# Designing a minibinder for 4-hydroxybenzoyl-CoA thioesterase

The target is 4-hydroxybenzoyl-CoA thioesterase from Intrasporangiaceae.

Target sequence: MSFSYPVAVKFSEIDLAGVVFNSHYLTWCEDAKMAFLESVGYGPYWFTDHGRLGLVRHAEIDWTASLKPLDHADIRVSVDRLGTSSFSLRHEIWRRGEEPLLAATCVITYVWFDTAAGAKSELDPSFRAALEQSVGEAAPA

Starting binder sequence: SEELERLIKIYEGLVKWLEKKYKELEKLLENPTEDNIIEIMIVISNIKTLEYMIKVIAERIEELQ

The two are predicted to dock like this:
């Protein structure tokens, strides 16, 4: 079973130009990422306590349906790829309704950093293992 | 203490990264194009993450003092 994070589209998040609304998709994905990582044992306090940081290096967003004010959606988060110093998460944004509808797919790549050293570093082995286990658990279910 | 010194080092690193990201954002906004809209969104997202992390670590440091 994939991880799911609920969101509701607020009236204040709507933008006629599309730019602010588009950037809100990344904000939702970041919130969902934090909740997902917390669910596998790597909440925000782990990152501050260990001086680690996953920063967005690249994002691919594909919009396939619109979201309107006061719509409710679920962001389904899964591991897309594991690299040596990076990882990618797949975020599927599903609008709730009689038939759930895929509204957007965001694949976001994060690069791992040691903040005290000020440098990119390899994924901590325990963190990599936690993400690998989340893939294995989803596959057999 | 050793833990306090470690956390201060982490805090200083986060501040340096945040300053770097604000400089990156400033450069992107000087010459906005359709091609760099996603880059602007990425930098803003990273700034938000860094600001949050700095807030958390600062609270942790204050608790130890």
């Amino acid at each position: 079973m994939s991880f799911s994070y609920p969101v509701a589209v607020k009236f204040s998040e709507i933008d006629l130009a599309g730019v602010v609304f588009n950037s809100h998709y990344l904000t939702w994905c970041e919130d969902a990422k934090m909740a997902f990582l917390e669910s596998v044992g790597y909440g925000p306090y782990w990152f501050t306590d260990h001086g680690r940081l996953g920063l967005v290096r690249h994002a691919e967003i594909d919009w396939t349906a619109s979201l309107k004010p006061l719509d409710h959606a679920d962001i389904r988060v899964s591991v897309d790829r594991l690299g040596t110093s990076s990882f990618s998460l797949r975020h599927e944004i599903w609008r709730r309704g009689e038939e759930p509808l895929l509204a957007a797919t965001c694949v976001i790549t994060y690069v791992w950093f040691d903040t005290a050293a000020g440098a990119k570093s390899e994924l901590d082995p325990s963190f990599r293992a936690a993400l690998e286990q989340s893939v294995g658990e989803a596959a057999p279910a | 203490s050793e833990e306090l010194e470690r956390l201060i080092k982490i805090y200083e690193g986060l501040v340096k990264w945040l300053e770097k990201k604000y400089k990156e954002l400033e450069k992107l906004l000087e010459n906005p194009t359709e091609d760099n809209i996603i880059e602007i969104m990425i930098v803003i997202s990273n700034i938000k993450t860094l600001e949050y992390m700095i807030k958390v670590i600062a609270e942790r440091i204050e608790e130890l003092q």

All structures and binding outcomes here are computed predictions, with no laboratory measurement behind them.

## Helix 2 and the target's strands

The first trial puts valine in place of the binder's Ile42, which touches target Val56, His58 and Ala59, and phenylalanine in place of its Leu50, which touches target Leu53. Consider this pair, which is predicted to worsen binding. Phe50 adds target Leu55, but the shorter Val42 keeps only target Val56. Lost strand coverage or an awkward fit for the ring could be responsible.

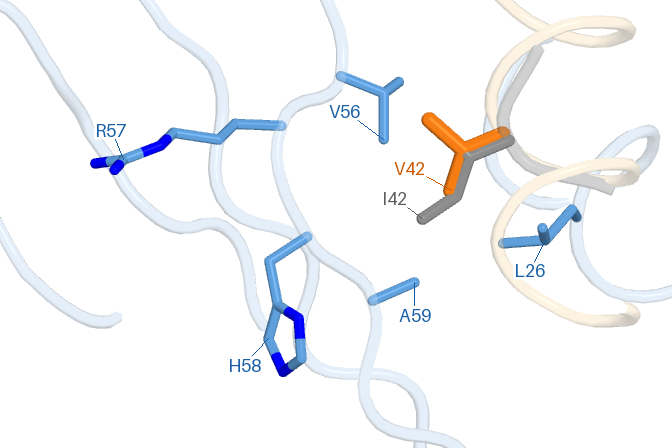
Valine in place of Ile42 near target Val56, His58 and Ala59, with the old side chain gray, the new one orange and target residues blue. Only one of the repeated predictions is pictured each time, with dashes for its possible hydrogen bonds; the text goes by what most predictions agree on, which may be fewer bonds.

Next come glutamine in place of Met41, which lies against target Asn22, Ser23 and Leu26, and phenylalanine in place of Asn46, which touches target Leu55 and Val56 and hydrogen-bonds to the latter's backbone. Judged against the starting design, the pair confers greatly diminished predicted binding. The binder has no reliable modelled placement, so new contacts cannot be read. Phenylalanine's side chain cannot make that hydrogen bond, which may contribute.

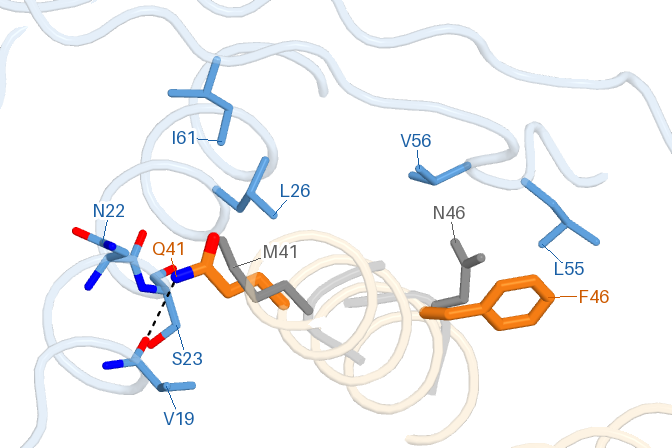
Glutamine in place of Met41 and phenylalanine in place of Asn46, with target Asn22, Ser23, Leu26, Leu55 and Val56.

Another trial puts glutamine in place of the same Asn46 and arginine in place of Lys48, which grazes target Thr27. This variant is modelled to bind more loosely. Arg48 settles against target Thr27 and forms a salt bridge with target Asp31. Gln46 keeps the backbone hydrogen bond but loses its packing against the strand, suggesting that the amide's reach matters.

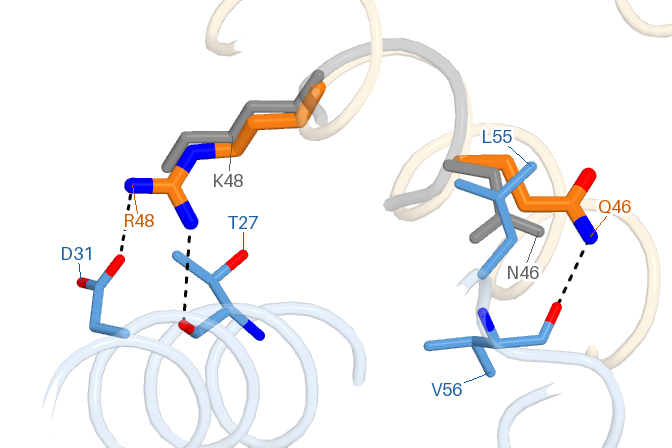
Glutamine in place of Asn46 and arginine in place of Lys48, with target Thr27, Asp31, Leu55 and Val56.

## Helix 1 and its neighbours on helix 2

On helix 1, Trp17 touches target Leu55, Phe113 and Gly118, while Lys21 only brushes target Leu55. Isoleucine in place of Trp17, with tyrosine in place of Lys21, is expected to improve binding. Ile17 retains target Phe113 and Gly118, and Tyr21 and binder Thr49 now cover target Leu55, though contacts with target Pro44 and Tyr45 lapse. Two residues may fit this hydrophobic patch better than one bulky indole. Both mutations are carried forward in the best design so far.

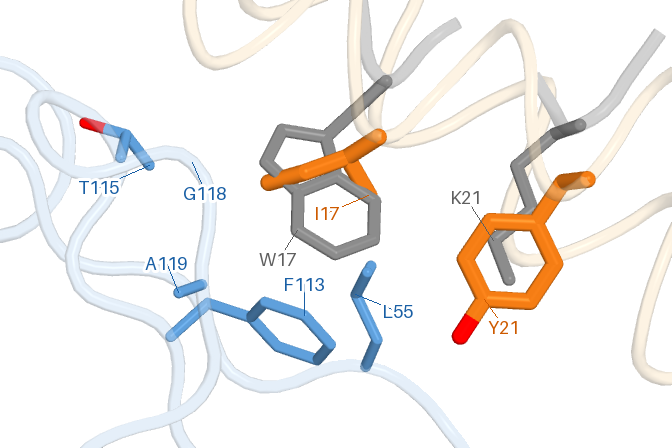
Isoleucine in place of Trp17 and tyrosine in place of Lys21, with target Leu55, Phe113 and Gly118.

The next trial puts alanine in place of Gly13, which skims target Thr115, Ala116 and Gly118, and isoleucine in place of Met53, which touches target Phe47, Thr48 and Leu53. If tested, it should come out behind the best design so far. Ala13 only skims target Thr115. Ile53 keeps target Leu53 but trades Phe47 and Thr48 for Pro44. Despite gains elsewhere, binder Thr49 and Leu50 leave target Leu55, so the branched isoleucine may seat the helix differently.

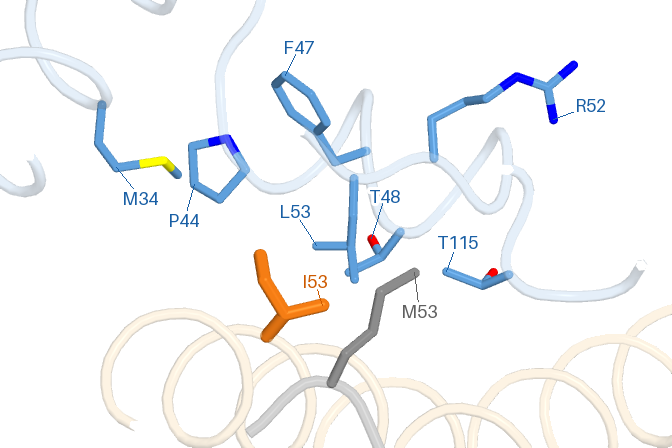
Isoleucine in place of Met53, with target Pro44, Phe47, Thr48 and Leu53.

Now take lysine in place of Ile10, which rests on target Gly51, and valine in place of Ile17, which touches target Phe113 and Gly118. The predicted effect on affinity is strongly detrimental. Lys10 shifts to target Ala116, Val17 finds no lasting partner, and binder Tyr21 and Leu50 lose their strand contacts. Valine is probably too short, although the lysine may share the blame.

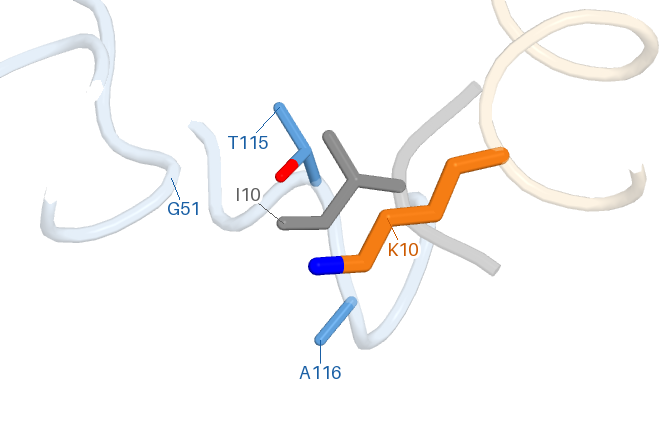
Lysine in place of Ile10, with target Gly51, Thr115 and Ala116.

Tyr21 touches target Leu55, Leu50 touches both target Leu53 and Leu55, and Met53 reaches target Phe47, Thr48 and Leu53. Consider tryptophan in place of Tyr21, methionine in place of Leu50 and isoleucine in place of Met53, which together are predicted to worsen binding sharply. Trp21 keeps its contact, but Met50 only grazes target Leu53, and Ile53 again misses target Phe47. Thinner hydrophobic packing is a plausible cause.

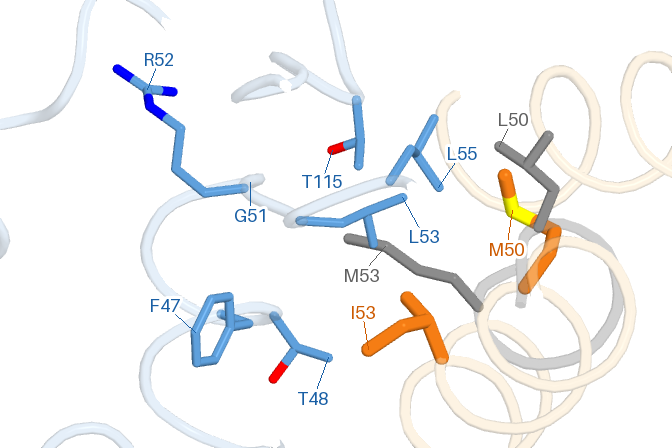
Isoleucine in place of Met53 and methionine in place of Leu50, with target Phe47, Thr48, Leu53 and Leu55.

The following trial puts serine in place of the lightly contacting Gly13, valine in place of Leu14, which rests on target Thr115, and proline in place of Tyr21, the partner of target Leu55. Judged against the best design so far, these confer diminished predicted binding. Ser13 hydrogen-bonds to the backbone of target Thr115, and Val14 still touches that residue. Pro21 loses target Leu55 and, lacking a backbone NH, may also disturb the helix.

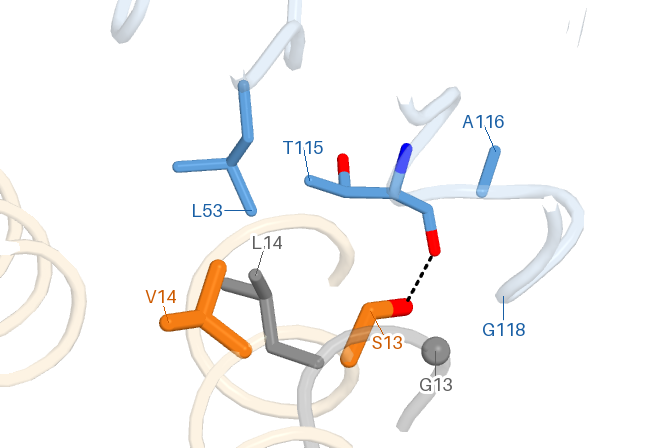
Serine in place of Gly13 and valine in place of Leu14, with target Thr115, Ala116 and Gly118.

Alanine in place of Lys9, which brushes target Thr115 and Ala116, comes with valine in place of Leu14, beside target Thr115, and aspartate in place of Ile42, which spans target Val56, His58 and Ala59. This variant is modelled to bind much more loosely. Positions 9 and 14 keep their contacts, whereas Asp42 retains only target Val56. Partly burying a charge where isoleucine sat is the likeliest cost.

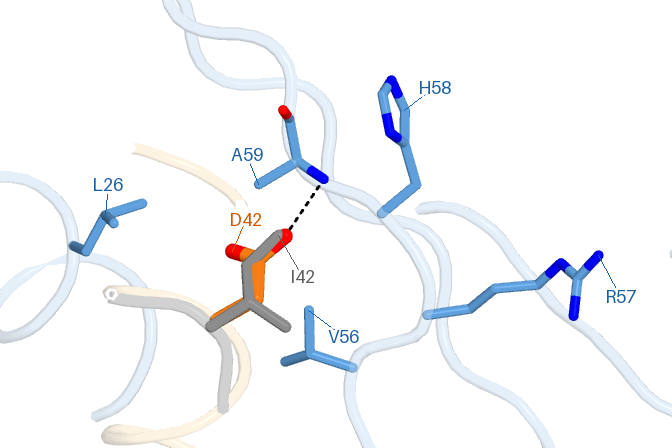
Aspartate in place of Ile42, with target Val56, His58 and Ala59.

Ile10 rests on target Gly51, and Ile17 on target Phe113 and Gly118. Tryptophan in place of each is expected to weaken binding. Trp10 spreads over target Thr48 through Gly51 and Ala116, while Trp17 touches target Leu53 and Phe113. However, binder Leu14, Thr49 and Leu50 each lose a packing partner. The large rings may displace their neighbours, so new contacts need not mean a better fit.

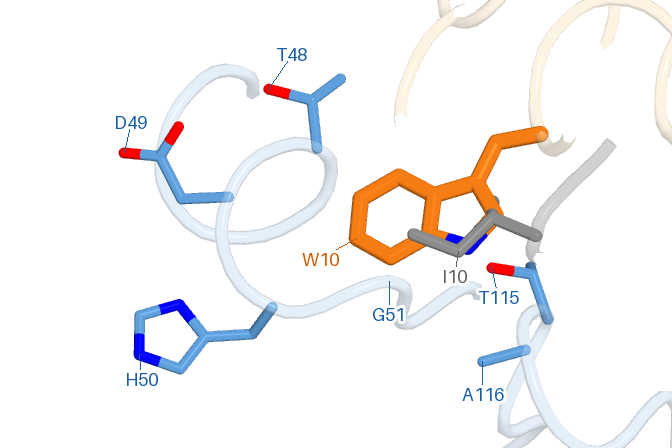
Tryptophan in place of Ile10, with target Thr48, Asp49, His50, Gly51 and Ala116.

Leucine in place of both Ile10 and Tyr21, the partners of target Gly51 and Leu55, is combined with alanine in place of Arg60, which forms a salt bridge with target Asp49. If tested, this design should come out far behind the best design so far. Leu10 merely grazes target Thr115, and neither Leu21 nor Ala60 keeps a stable contact. With all three original interactions gone, no single mutation can be blamed.

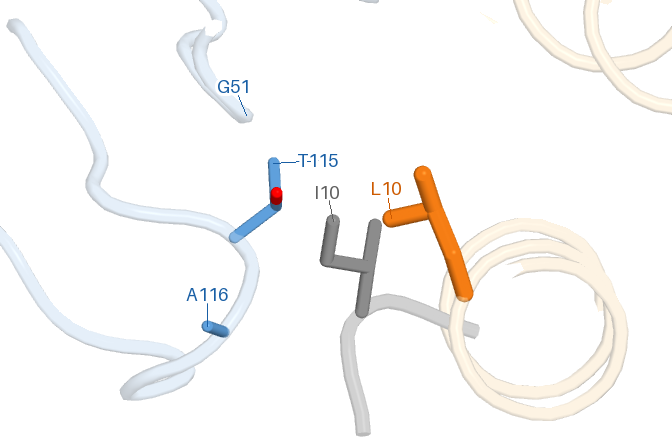
Leucine in place of Ile10, with target Gly51, Thr115 and Ala116.

## The contact face of helix 2

Lysine in place of Met41, which touches target Asn22, Ser23 and Leu26, is paired with valine in place of Ile42, which covers target Val56, His58 and Ala59. No real effect on affinity is expected, and neither mutation is kept. Val42 again holds only target Val56, while Lys41 keeps target Ser23 and forms a salt bridge with target Asp15. The charge pair may offset the lost packing, or valine may simply cost little.

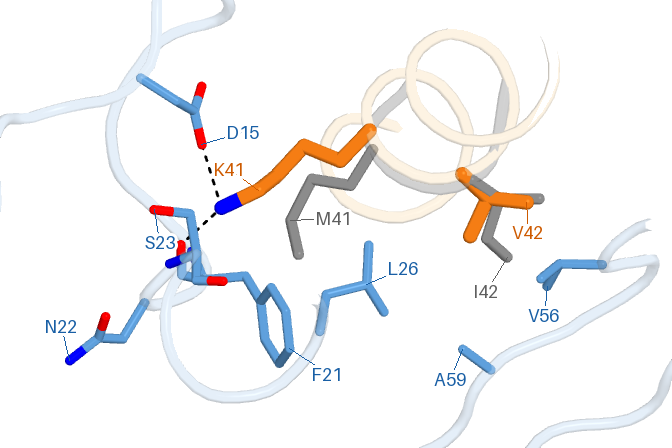
Lysine in place of Met41 and valine in place of Ile42, with target Asp15, Ser23, Leu26 and Val56.

Leu50 lies on target Leu53 and Leu55, and Met53 on target Phe47, Thr48 and Leu53. Consider methionine in place of Leu50 and tryptophan in place of Met53, which are predicted to worsen binding. Met50 keeps both leucines. Trp53 retains target Thr48 and reaches Met34 and Pro44, but gives up Phe47 and Leu53. The indole may be too large to settle into this site.

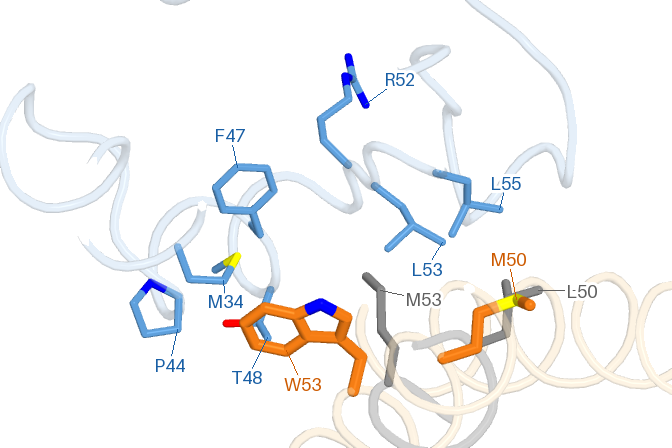
Tryptophan in place of Met53 and methionine in place of Leu50, with target Met34, Pro44, Phe47, Thr48, Leu53 and Leu55.

Next are histidine in place of Lys16, which skims target Ala117 and Gly118, and arginine in place of Ile42, the cover for target Val56, His58 and Ala59. Judged against the best design so far, they confer diminished predicted binding. His16 stays marginal. Arg42 touches target Val56 and Arg57 and hydrogen-bonds to the former's backbone, but leaves His58 and Ala59. That loss, with a positive charge beside a target arginine, may outweigh the bond.

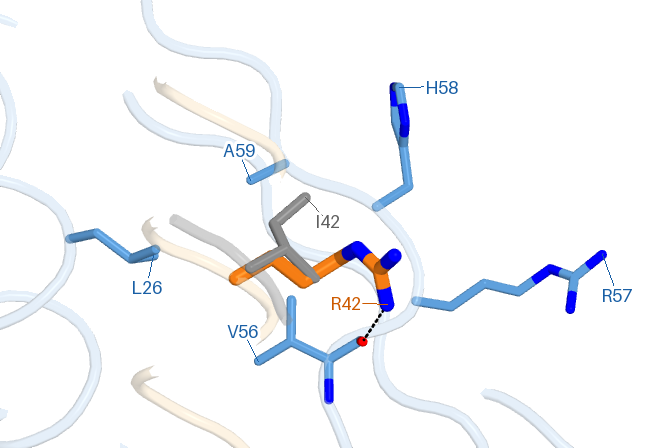
Arginine in place of Ile42, with target Val56, Arg57, His58 and Ala59.

Serine in place of Asn46, which grips target Leu55 and Val56, comes with isoleucine in place of Arg60, the partner of target Asp49. This variant is modelled to bind far more loosely. Ser46 preserves the backbone hydrogen bond and touches target Leu55 but no longer nestles against target Val56. Ile60 makes no lasting contact. Both trials removing Arg60 fare badly, which suggests its salt bridge helps, though neither isolates it.

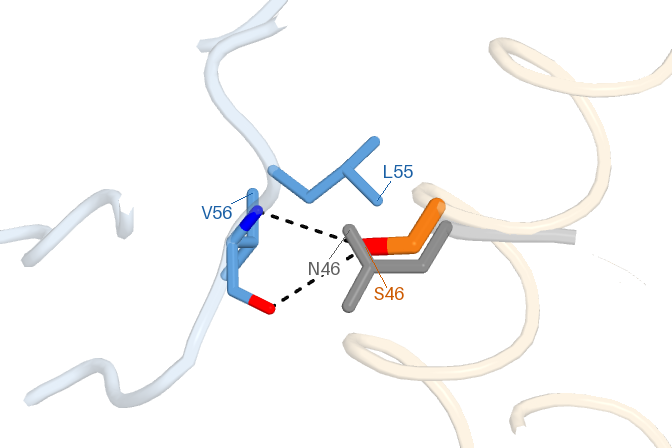
Serine in place of Asn46, with target Leu55 and Val56.

## The ends of the contact face

Lys9 has only glancing contact with target Thr115 and Ala116, as do Ile38 with target Ala59 and Ile57 with target Thr48. Isoleucine in place of Lys9, with methionine in place of both Ile38 and Ile57, is expected to leave binding about as it is. Ile9 now rests on target Ala116, Met38 on target Ile61 and Met57 on target Thr48. These peripheral contacts may bury too little to matter, and the set is not kept.

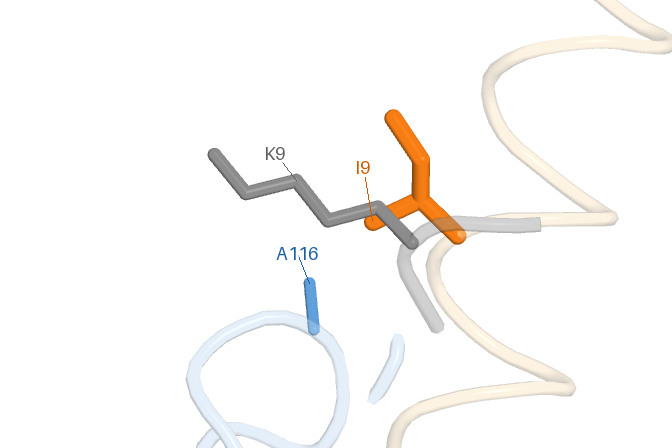
Isoleucine in place of Lys9, with target Ala116.

Methionine in place of Ile38, near target Ala59, returns with phenylalanine in place of Met53, which touches target Phe47, Thr48 and Leu53, and methionine in place of binder Val56, which touches target Thr48. If tested, this design should come out ahead of the best design so far. Phe53 keeps all three partners and adds target Met34 and Pro44. Met56 spans target Pro44, Tyr45 and Thr48, and Met38 reaches target Ile61. Since Met38 also appears in a neutral trial, fuller packing at 53 and 56 is the likelier explanation. All three mutations are kept.

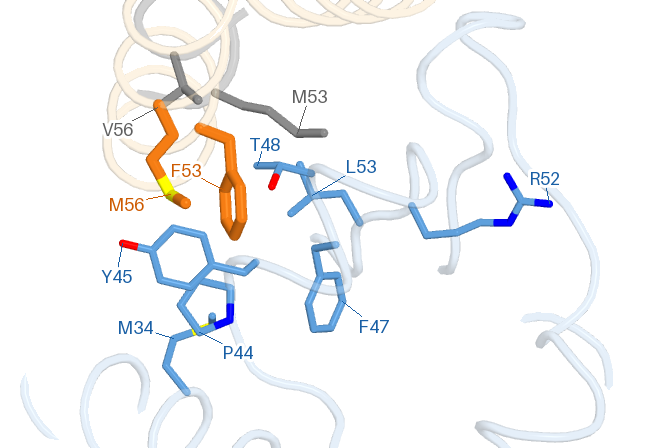
Phenylalanine in place of Met53 and methionine in place of Val56, with target Met34, Pro44, Tyr45, Phe47, Thr48 and Leu53.

## What the target wants from a binder

The best design overall carries Ile17, Tyr21, Met38, Phe53 and Met56. It is predicted to bind far better than the starting design, with a confidently modelled interface.

Final binder sequence: SEELERLIKIYEGLVKILEKYYKELEKLLENPTEDNIMEIMIVISNIKTLEYFIKMIAERIEELQ

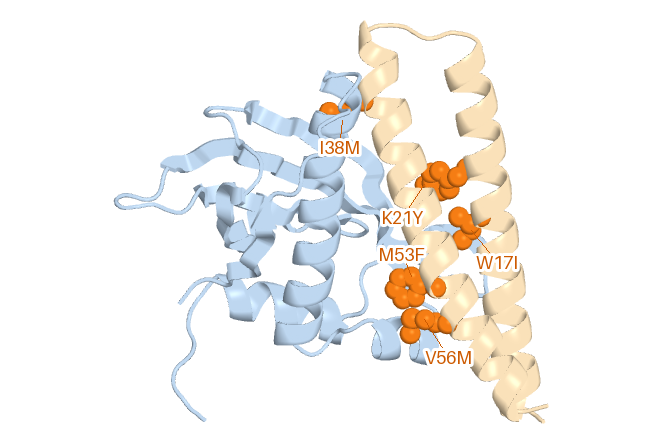
The final complex, with the target pale blue, the binder pale orange and side chains that differ from the start as orange spheres.

The predictions favor a closely fitted, largely hydrophobic face. On binder helix 2, that means isoleucine at 42 along the target strand, leucine at 50 over target Leu53 and Leu55, phenylalanine at 53 reaching target Phe47, and methionine at 56 against target Pro44 and Tyr45. On helix 1, they favor isoleucine at 10 by target Gly51, and isoleucine at 17 paired with tyrosine at 21, which covers target Leu55.

Among the binder's polar residues, they favor Asn46, which combines packing with a hydrogen bond to the backbone of target Val56. Arg60 seems worth retaining, although its salt bridge is not among the final design's contacts. Binder positions 9, 41 and 57 appear more tolerant.

The predictions argue against charges at binder position 42, replacing Asn46, isoleucine or tryptophan at 53, and valine or tryptophan at 17. Each was tried alongside other mutations, so these cautions are inferences. Throughout, an added hydrogen bond or a larger ring does not appear to repay the loss of well-fitted packing.